# A minibinder for elongation factor P hydroxylase

The target is elongation factor P hydroxylase: MVHQYQDLINIFNRTFAERYQTRLVLGDDEPIYLPADDSMPYHRIIFAHGFYASALHEIAHWCVAGPERRLLEDFGYWYEPDGRTREVQAAFEQVEIRPQAYEWILSVSAGFPFSVSCDNLNGEFEPDRLQFMHKVHHEVMQIIEQGLPERVALLADELRTFYQTEPLSPALFVVK

Starting binder: QSVFDVAYEILKKSKDYEFPDYESNSEITKEILKLRKEIYEESKDDEEGYDLAERLANLASRLEAQEKQ

Predicted structure:
């Protein structure tokens, strides 16, 4: 199976351009979210470097963002400073669980491999990454049981149809 | 004043990363983390609550990085 970001752009825009006034756009070196204005009538999720995984990551954060946040300009990716304090790191990891659970669901729906992103890798041990992965997995299990949020559900269905992947079930989400 | 109203005021002021009522980024970062934790624990199952908690965590991370420079 070949994953081309152009297909993801077409799928996303077909799904959300009219319903959410939002388009996925290839950018240059830095991701950014730009709200609609008088000169550009669509909100834009701009992903960098043409990586399929980068686009899914930005989309997942967009799926978390509420209606007020979607009216604001945002960078859409996390700055990872050296030597984060324990408190800041814990807060960052906690709020990354849900976006990465959405990213995992979308990845599986597309038949694309998923790995958790630990942007602050200050020599952390493998058990810390594995612990974070288990937290994300637990969140995925709860989302599947309770029902996918609307934007995740809509896009997952379109990805499944295009890539002809299996219906979502807990068995598809394996912690390695 | 609700914790959500306080969060929106902090996020509005953060556009310029200027908090004149605080002596340092460390001081405001502590308040932001306290507010984020309260919002997350009480409202993470609400779309707006989770969204605010994420924005506050991002702000705390950026303020901490700014002070190190």
């Amino acid at each position: 199976m070949v994953h081309q970001y152009q297909d993801l752009i077409n799928i996303f825009n077909r799904t959300f351009a009219e319903r959410y006034q939002t388009r996925l756009v290839l950018g240059d070196d830095e991701p950014i979210y730009l709200p609609a204005d008088d000169s550009m009538p669509y909100h834009r999720i701009i992903f960098a470097h043409g990586f399929y995984a980068s686009a899914l990551h930005e989309i997942a954060h967009w799926c978390v963002a509420g209606p007020e946040r979607r009216l604001l300009e945002d960078f859409g990716y996390w700055y990872e400073p050296d030597g984060r304090t324990r408190e800041v790191q814990a807060a960052f990891e906690q709020v990354e669980i849900r976006p990465q659970a959405y990213e995992w669901i979308l990845s599986v729906s597309a038949g694309f491999p998923f790995s958790v992103s630990c942007d602050n890798l200050n020599g952390e041990f493998e058990p810390d990454r594995l612990q974070f992965m288990h937290k994300v997995h637990h969140e995925v299990m709860q989302i599947i049981e309770q029902g996918l949020p609307e934007r995740v559900a809509l896009l997952a269905d379109e990805l499944r149809t295009f890539y002809q992947t299996e219906p979502l079930s807990p068995a598809l989400f394996v912690v390695k | 004043q609700s914790v959500f109203d306080v969060a929106y005021e902090i996020l509005k002021k953060s556009k310029d990363y200027e908090f004149p009522d605080y002596e340092s980024n460390s001081e405001i970062t502590k308040e932001i983390l306290k507010l984020r934790k309260e919002i997350y624990e009480e409202s993470k199952d609400d779309e707006e609550g989770y969204d605010l908690a994420e924005r506050l965590a991002n702000l705390a991370s950026r303020l901490e990085a700014q002070e190190k420079q």

All structures and binding effects described here were computed, and none of these binders was made or measured in a laboratory.

## Helix 3 and its neighbours

Step 1 made three substitutions in the starting binder: Tyr8→Lys in helix 1, Asn25→Leu in helix 2 and Glu54→Gln in helix 3. Tyr8 had hydrogen-bonded to the target's Glu68, while Asn25 had no lasting contact. Glu54 had formed a salt bridge with the target's Arg69, bonded to His61 and rested against Val95, but also lay near the negatively charged Glu96.

Predicted binding was stronger, and this variant became the template, the design on which further substitutions were made. Gln54 hydrogen-bonded to the target's His61, Arg69 and Val95 backbone. Lys8 only grazed the target, Leu25 stayed clear, and the binder's Asp45 gained a salt bridge with target Arg98. The neutral amide probably relieved repulsion from Glu96 while preserving polar contacts, although its contribution was not isolated.

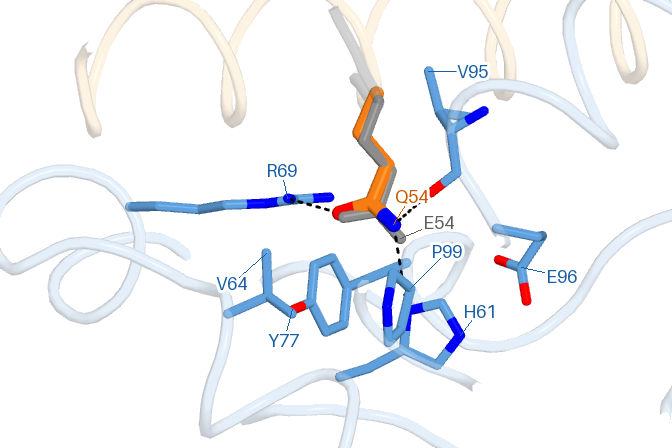
Glu54→Gln near target His61, Arg69, Val95 and Glu96, with the old side chain gray, the new one orange and target residues blue. These views use one predicted model apiece and draw its polar contacts as dashes; the description keeps to bonds found in a majority of the models.

Step 2 introduced Tyr50→Phe and Glu64→Gln, both in helix 3. Tyr50 had nestled among the target's Val64, Val95, Arg98 and Pro99 and hydrogen-bonded to the Val95 backbone. Glu64 had touched the target's Thr85 and Val88, bonding to the side chain and backbone of Thr85.

The pair outperformed the template in silico and was carried forward. Phe50 kept the same neighbours without the hydrogen bond, suggesting that the ring mattered more than the hydroxyl in this largely nonpolar site. Gln64 retained the Thr85 bonds and added contact with target Arg84, while the binder's Gln54 lost its bond to His61. Either substitution could have supplied the gain.

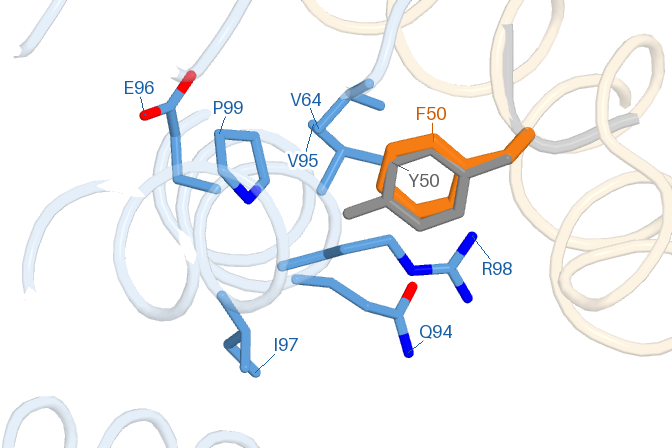
Tyr50→Phe among target Val64, Val95, Arg98 and Pro99.

Step 3 combined Glu47→Thr and Gln64→Asp, toward opposite ends of helix 3. Glu47 had lain against the target's Gly66 and formed a salt bridge with Arg151. Gln64 had met the target's Arg84, Thr85 and Val88.

The predicted effect was strongly negative, and the template was retained. The binder adopted a different pose, in which Thr47 had no persistent partner and Asp64 touched the target's Val64 and paired with Arg69. Both new side chains were shorter and may have failed to reach the original partners. A new salt bridge, seen alone, would have been a misleading sign of progress.

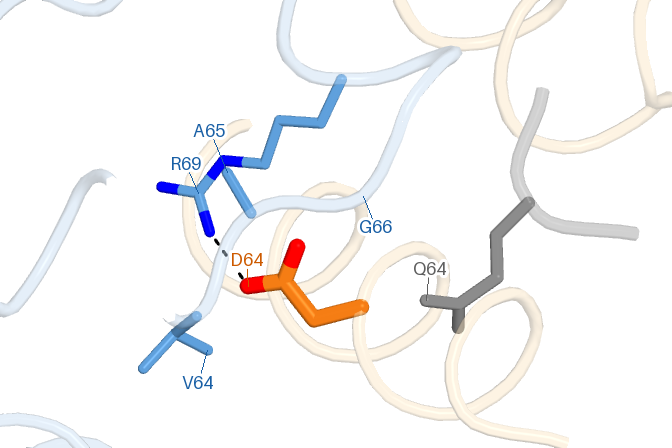
Gln64→Asp near target Val64, Ala65, Gly66 and Arg69, with the old binder overlaid on the new pose.

## Helices 2 and 3 and the loop between them

In step 4, helix 2 received Leu33→Asn and Tyr40→Glu. Leu33 had covered the target's Glu87 and Val88, and Tyr40 had leaned on its Gln94 and Val95.

These substitutions were predicted to destabilize the complex severely and were dropped. The binder could not be placed reliably, so new contacts could not be assigned. Small polar or charged side chains presumably made poor covers for the target's valines, and Glu40 may have paid a price for shedding water.

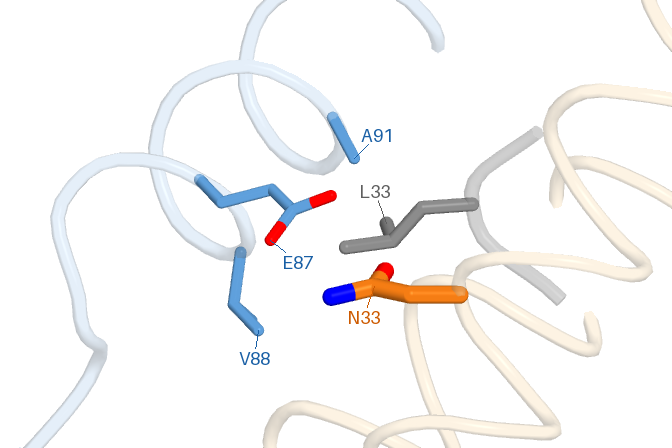
Leu33→Asn beside target Glu87, Val88 and Ala91.

Step 5 altered helix 3 with Glu47→Arg, Ala53→Leu and Ala65→Leu. Glu47 had contacted the target's Gly66 and Arg151, Ala53 had just brushed its Val95, and Ala65 had sat against its Pro81.

Predicted binding was far weaker, leaving the template unchanged, and no dependable pose emerged. Arg47 would have put a positive charge near the target's Arg151, while either leucine might have crowded a space suited to alanine. These explanations could not be separated.

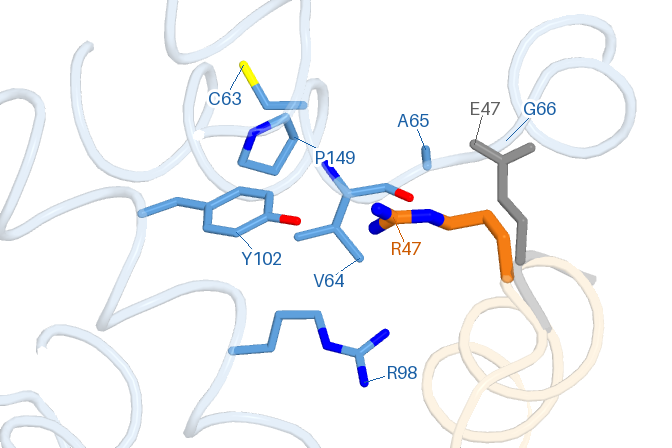
Glu47→Arg near target Val64, Gly66 and Arg98, with the variant overlaid on the template's pose.

Step 6 paired Lys44→Ser, in the loop before helix 3, with Glu48→Ala in that helix. Lys44 had made a backbone hydrogen bond with the target's Arg98, and Glu48 had been close to the like-charged target Glu68.

The variant underperformed in silico and was set aside. Ser44 kept the backbone bond and Ala48 no longer met the target, but the binder's Phe50 lost contact with target Pro99, and its Asp51 with target Ala65. Removing an apparent repulsion was therefore not enough. A small shift of the helix may have been responsible, though the contacts gave no clear explanation.

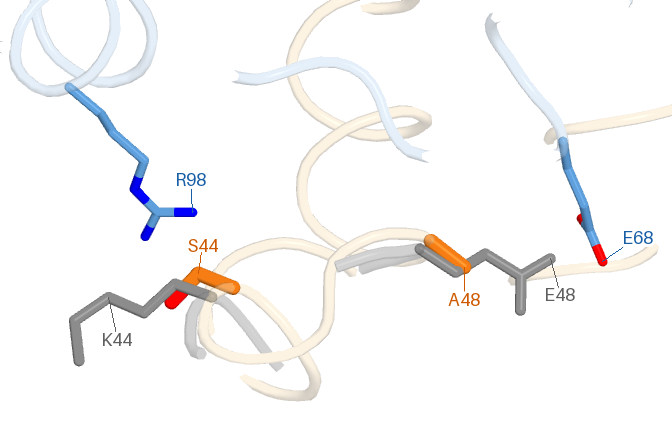
Lys44→Ser and Glu48→Ala with target Glu68 and Arg98.

Step 7 tried Phe50→Gln and Gln64→Leu. Phe50 had occupied the site formed by the target's Val64, Val95, Arg98 and Pro99, while Gln64 had hydrogen-bonded to its Thr85.

The predicted effect was sharply negative, so neither substitution was kept. The binder's position became uncertain. Each substitution plausibly mismatched its surroundings: glutamine offered a polar amide where a ring had covered nonpolar surface, and leucine could not form side-chain hydrogen bonds with Thr85.

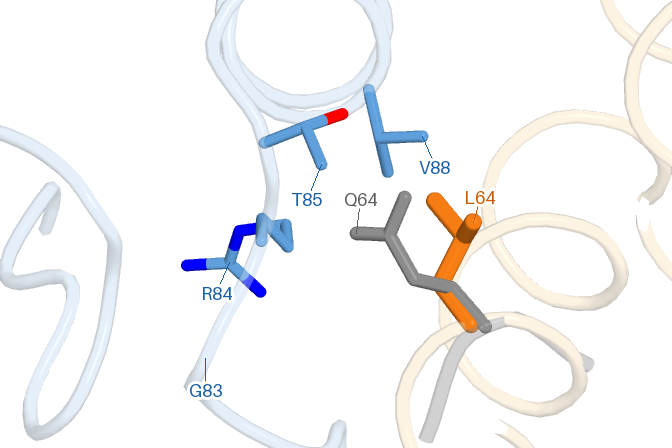
Gln64→Leu near target Arg84, Thr85 and Val88, with the variant overlaid on the template's pose.

## Around the target's Ala91 and Phe92

Step 8 brought in Arg36→Phe in helix 2 and Asn58→Tyr in helix 3. Arg36 had touched the target's Ala91 and hydrogen-bonded to Gln94. Asn58 had rested against the target's Glu80 and bonded to it.

Together they were predicted to stabilize the complex, and the variant became the new template. Phe36 spread over the target's Ala91, Gln94 and Val95. Tyr58 lay against the target's Phe92 and Glu96 and hydrogen-bonded to His61 and Glu96. The binder's Lys37 also gained a salt bridge with target Glu87 and its Ala60 reached target Val88, although Phe50 lost touch with Pro99. The rings probably buried more nonpolar surface, with the tyrosine hydroxyl suiting the polar groups nearby, but the credit could not be divided.

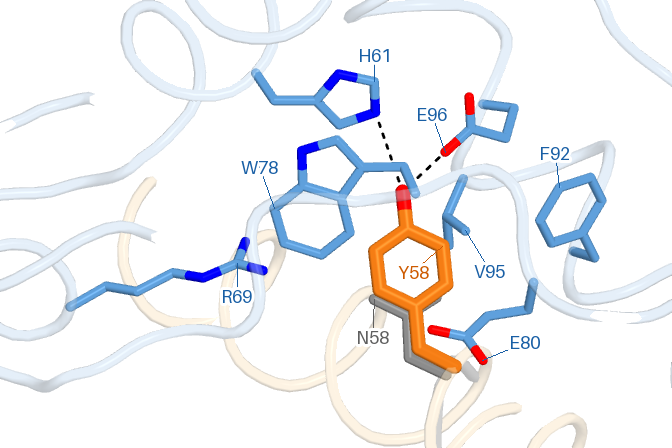
Asn58→Tyr with target His61, Glu80, Phe92 and Glu96.

## Helix 1 and the end of helix 3

Step 9 comprised Lys12→Glu in helix 1, plus Gln66→Glu and Lys68→Ser in helix 3. Of the old residues, only Lys68 had a regular partner, the backbone of the target's Gly83, to which it hydrogen-bonded.

Predicted binding was essentially unchanged, and the template stayed. None of the new residues engaged the target consistently. The lost bond probably mattered little because an exposed, flexible lysine can bond to water about as readily.

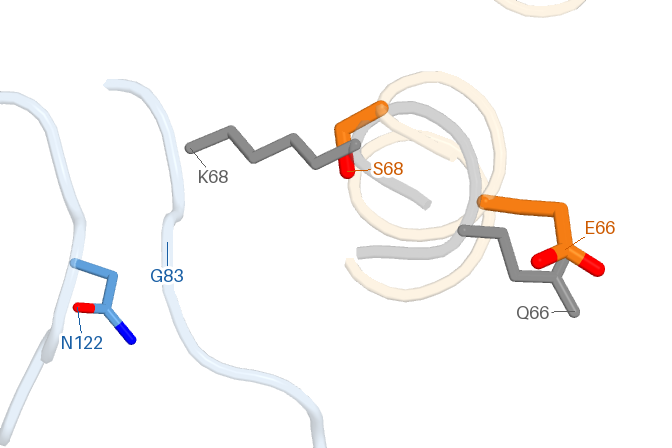
Lys68→Ser and Gln66→Glu with target Gly83 and Asn122.

Step 10 repeated Lys68→Ser, now alongside Asp5→Glu in helix 1. Lys68 had its bond to target Gly83, whereas Asp5 had lain outside the interface.

The predicted effect was again neutral, and the variant was not adopted. Neither Glu5 nor Ser68 held on to the target. The same result with a different accompanying substitution supported the inference that the Gly83 bond was dispensable.

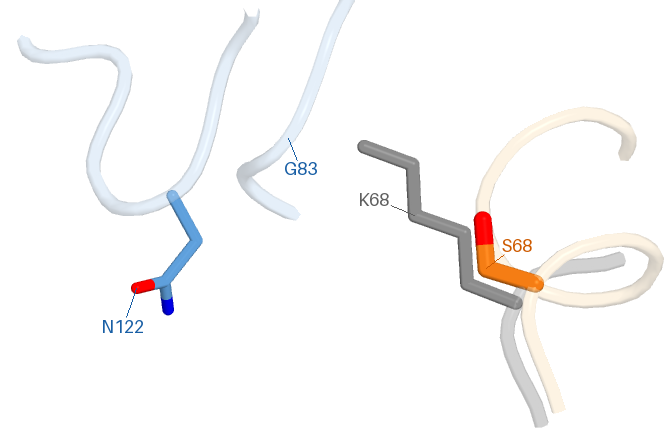
Lys68→Ser with target Gly83 and Asn122.

## Along the face of helix 3

Step 11 made Glu48→Asp and Gln54→Ala. Glu48 had been near the target's Glu68. Gln54 had touched the target's Val95 and hydrogen-bonded to its backbone and to Arg69.

Predicted binding was weaker, so the template stood. Asp48 scarcely reached Glu68, and Ala54 kept contact with Val95 but lost the hydrogen bonds. New contacts from the binder's Val3 and Val6 to target Phe75, and from Tyr58 to Val95, did not compensate. Taken with step 1, this suggested that position 54 suited a neutral side chain able to form hydrogen bonds, though Asp48 may have contributed to the loss.

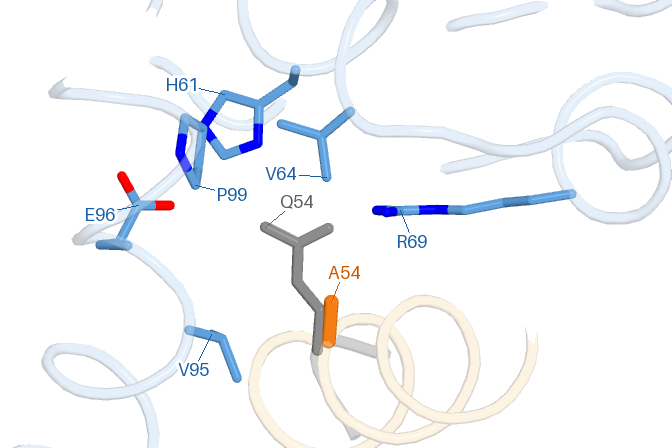
Gln54→Ala with target His61, Arg69, Val95 and Glu96.

Step 12 joined Tyr58→Met with Ser61→Trp. Tyr58 had contacted the target's His61, Phe92 and Glu96, and Ser61 had touched and hydrogen-bonded to its Arg84.

This design underperformed the template in silico and was discarded. Met58 turned to the target's Tyr77 and Tyr79, while Trp61 met its Tyr79, Arg84 and Val88. The binder's Tyr40 and Gln54 gained hydrogen bonds, and its Ala60 left target Val88. The added hydrophobic contacts apparently did not repay the loss of the bonds made by Tyr58 and Ser61.

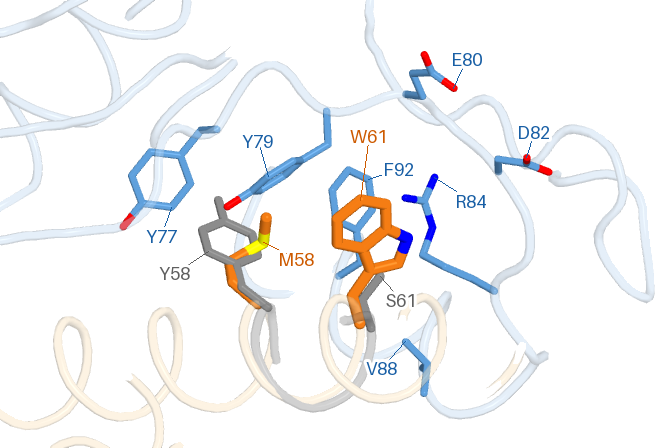
Tyr58→Met and Ser61→Trp with target Tyr77, Tyr79, Arg84, Val88 and Phe92.

Step 13 turned to Glu47→Phe and Phe50→Met. In this template Glu47 had rested on the target's Gly66, and Phe50 against its Val64, Val95 and Arg98.

The predicted effect was heavily negative, and both were rejected. No trustworthy arrangement of the complex was found. Flexible methionine may have filled the site less well than a flat ring, echoing the glutamine variant. However, every variant that replaced Glu47 had also fared badly, so the cause remained ambiguous.

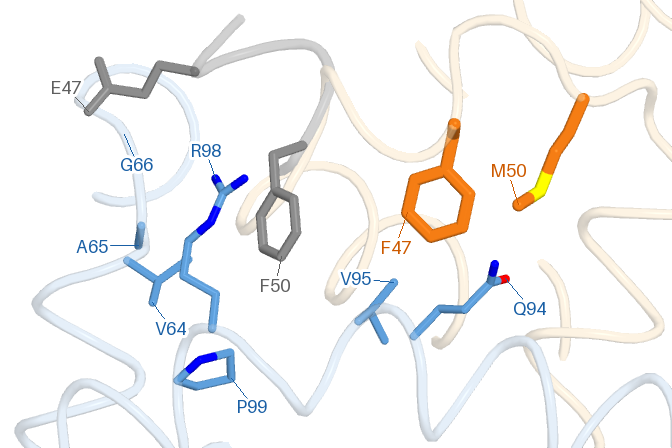
Phe50→Met and Glu47→Phe near target Val64, Gly66, Val95 and Arg98, with the variant overlaid on the template's pose.

## The surface over the target's Val88 and Val95

Step 14 introduced Phe36→Lys, Glu48→Arg and Ala60→Lys. Phe36 had covered the target's Ala91, Gln94 and Val95, Glu48 had neighboured its Glu68, and Ala60 had touched its Val88.

The trio was predicted to destabilize the complex greatly and was not kept. Its docking was too uncertain to reveal contacts. Arg48 might have attracted Glu68, but the lysines probably forced charge against nonpolar surface. Since position 36 had earlier accommodated arginine, crowding by Lys60 was a plausible part of the problem.

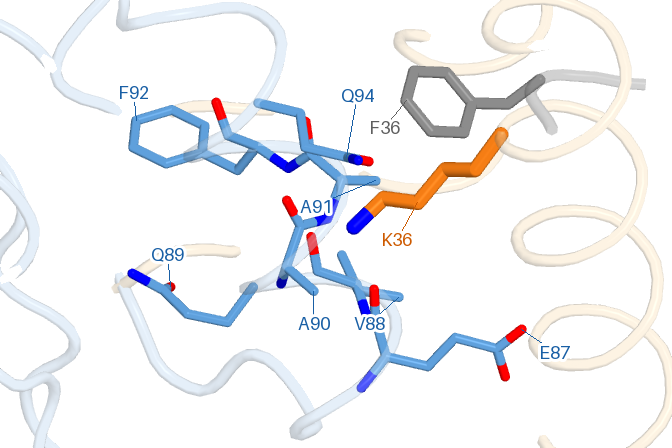
Phe36→Lys near target Val88, Ala91 and Gln94, with the variant overlaid on the template's pose.

Step 15 placed Lys44→Trp in the loop and Ala53→Trp in helix 3. Lys44 had its backbone bond with the target's Arg98, and Ala53 had only skimmed its Val95.

Predicted binding was much weaker, and the template remained. The binder again lacked a well-defined position. As with leucine in step 5, a bulky residue at position 53 may have pushed the surfaces apart, although Trp44 could also have disturbed the loop.

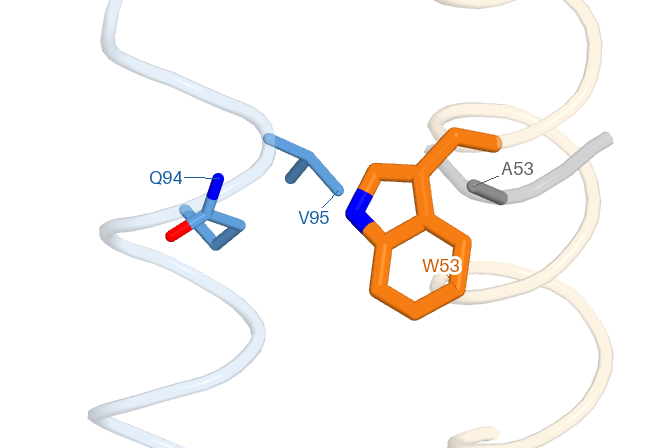
Ala53→Trp beside target Gln94 and Val95.

## The interface as a whole

The best design was the template from step 8, carrying Tyr8→Lys, Asn25→Leu, Arg36→Phe, Tyr50→Phe, Glu54→Gln, Asn58→Tyr and Glu64→Gln. It far outperformed the starting binder in silico, with a confidently modelled interface.

Final binder: QSVFDVAKEILKKSKDYEFPDYESLSEITKEILKLFKEIYEESKDDEEGFDLAQRLAYLASRLQAQEKQ

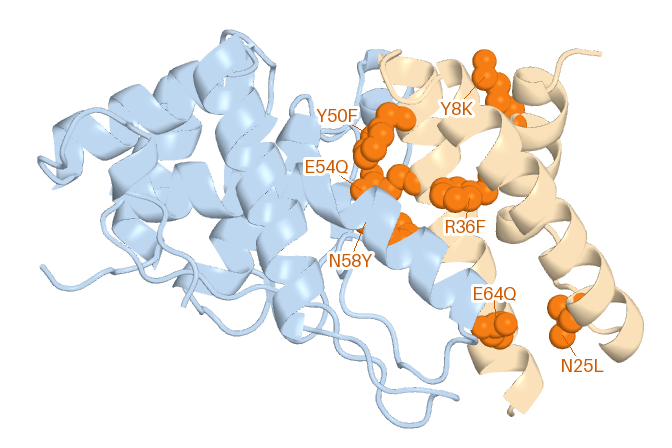
The whole final complex, with the target pale blue, the binder pale orange and side chains that differ from the start as orange spheres.

The predictions favored hydrophobic cover from helices 2 and 3 over the target's Val64, Val88, Ala91 and Val95. This came from the binder's Leu33, aromatic rings at positions 36, 40 and 50, and small alanines at 57 and 60, with alanine also preferred at 53.

Around that surface, they favored well-matched polar groups on the binder: Gln54 for the target's Arg69 and Val95 backbone, Tyr58 for His61 and Glu96, Ser61 for Arg84, and Gln64 for Thr85. The binder's Asp51 and Lys37 supplied salt bridges to target Arg69 and Glu87, while its positions 5, 12, 66 and 68 appeared tolerant.

The predictions argued against polar replacements at binder positions 33, 40 and 50, bulk at 53 and 60, losing the hydrogen-bonding groups at 54, 58 and 64, and replacing Lys44, Glu47 or Glu48. Because substitutions always came in groups, each of these preferences remained an inference.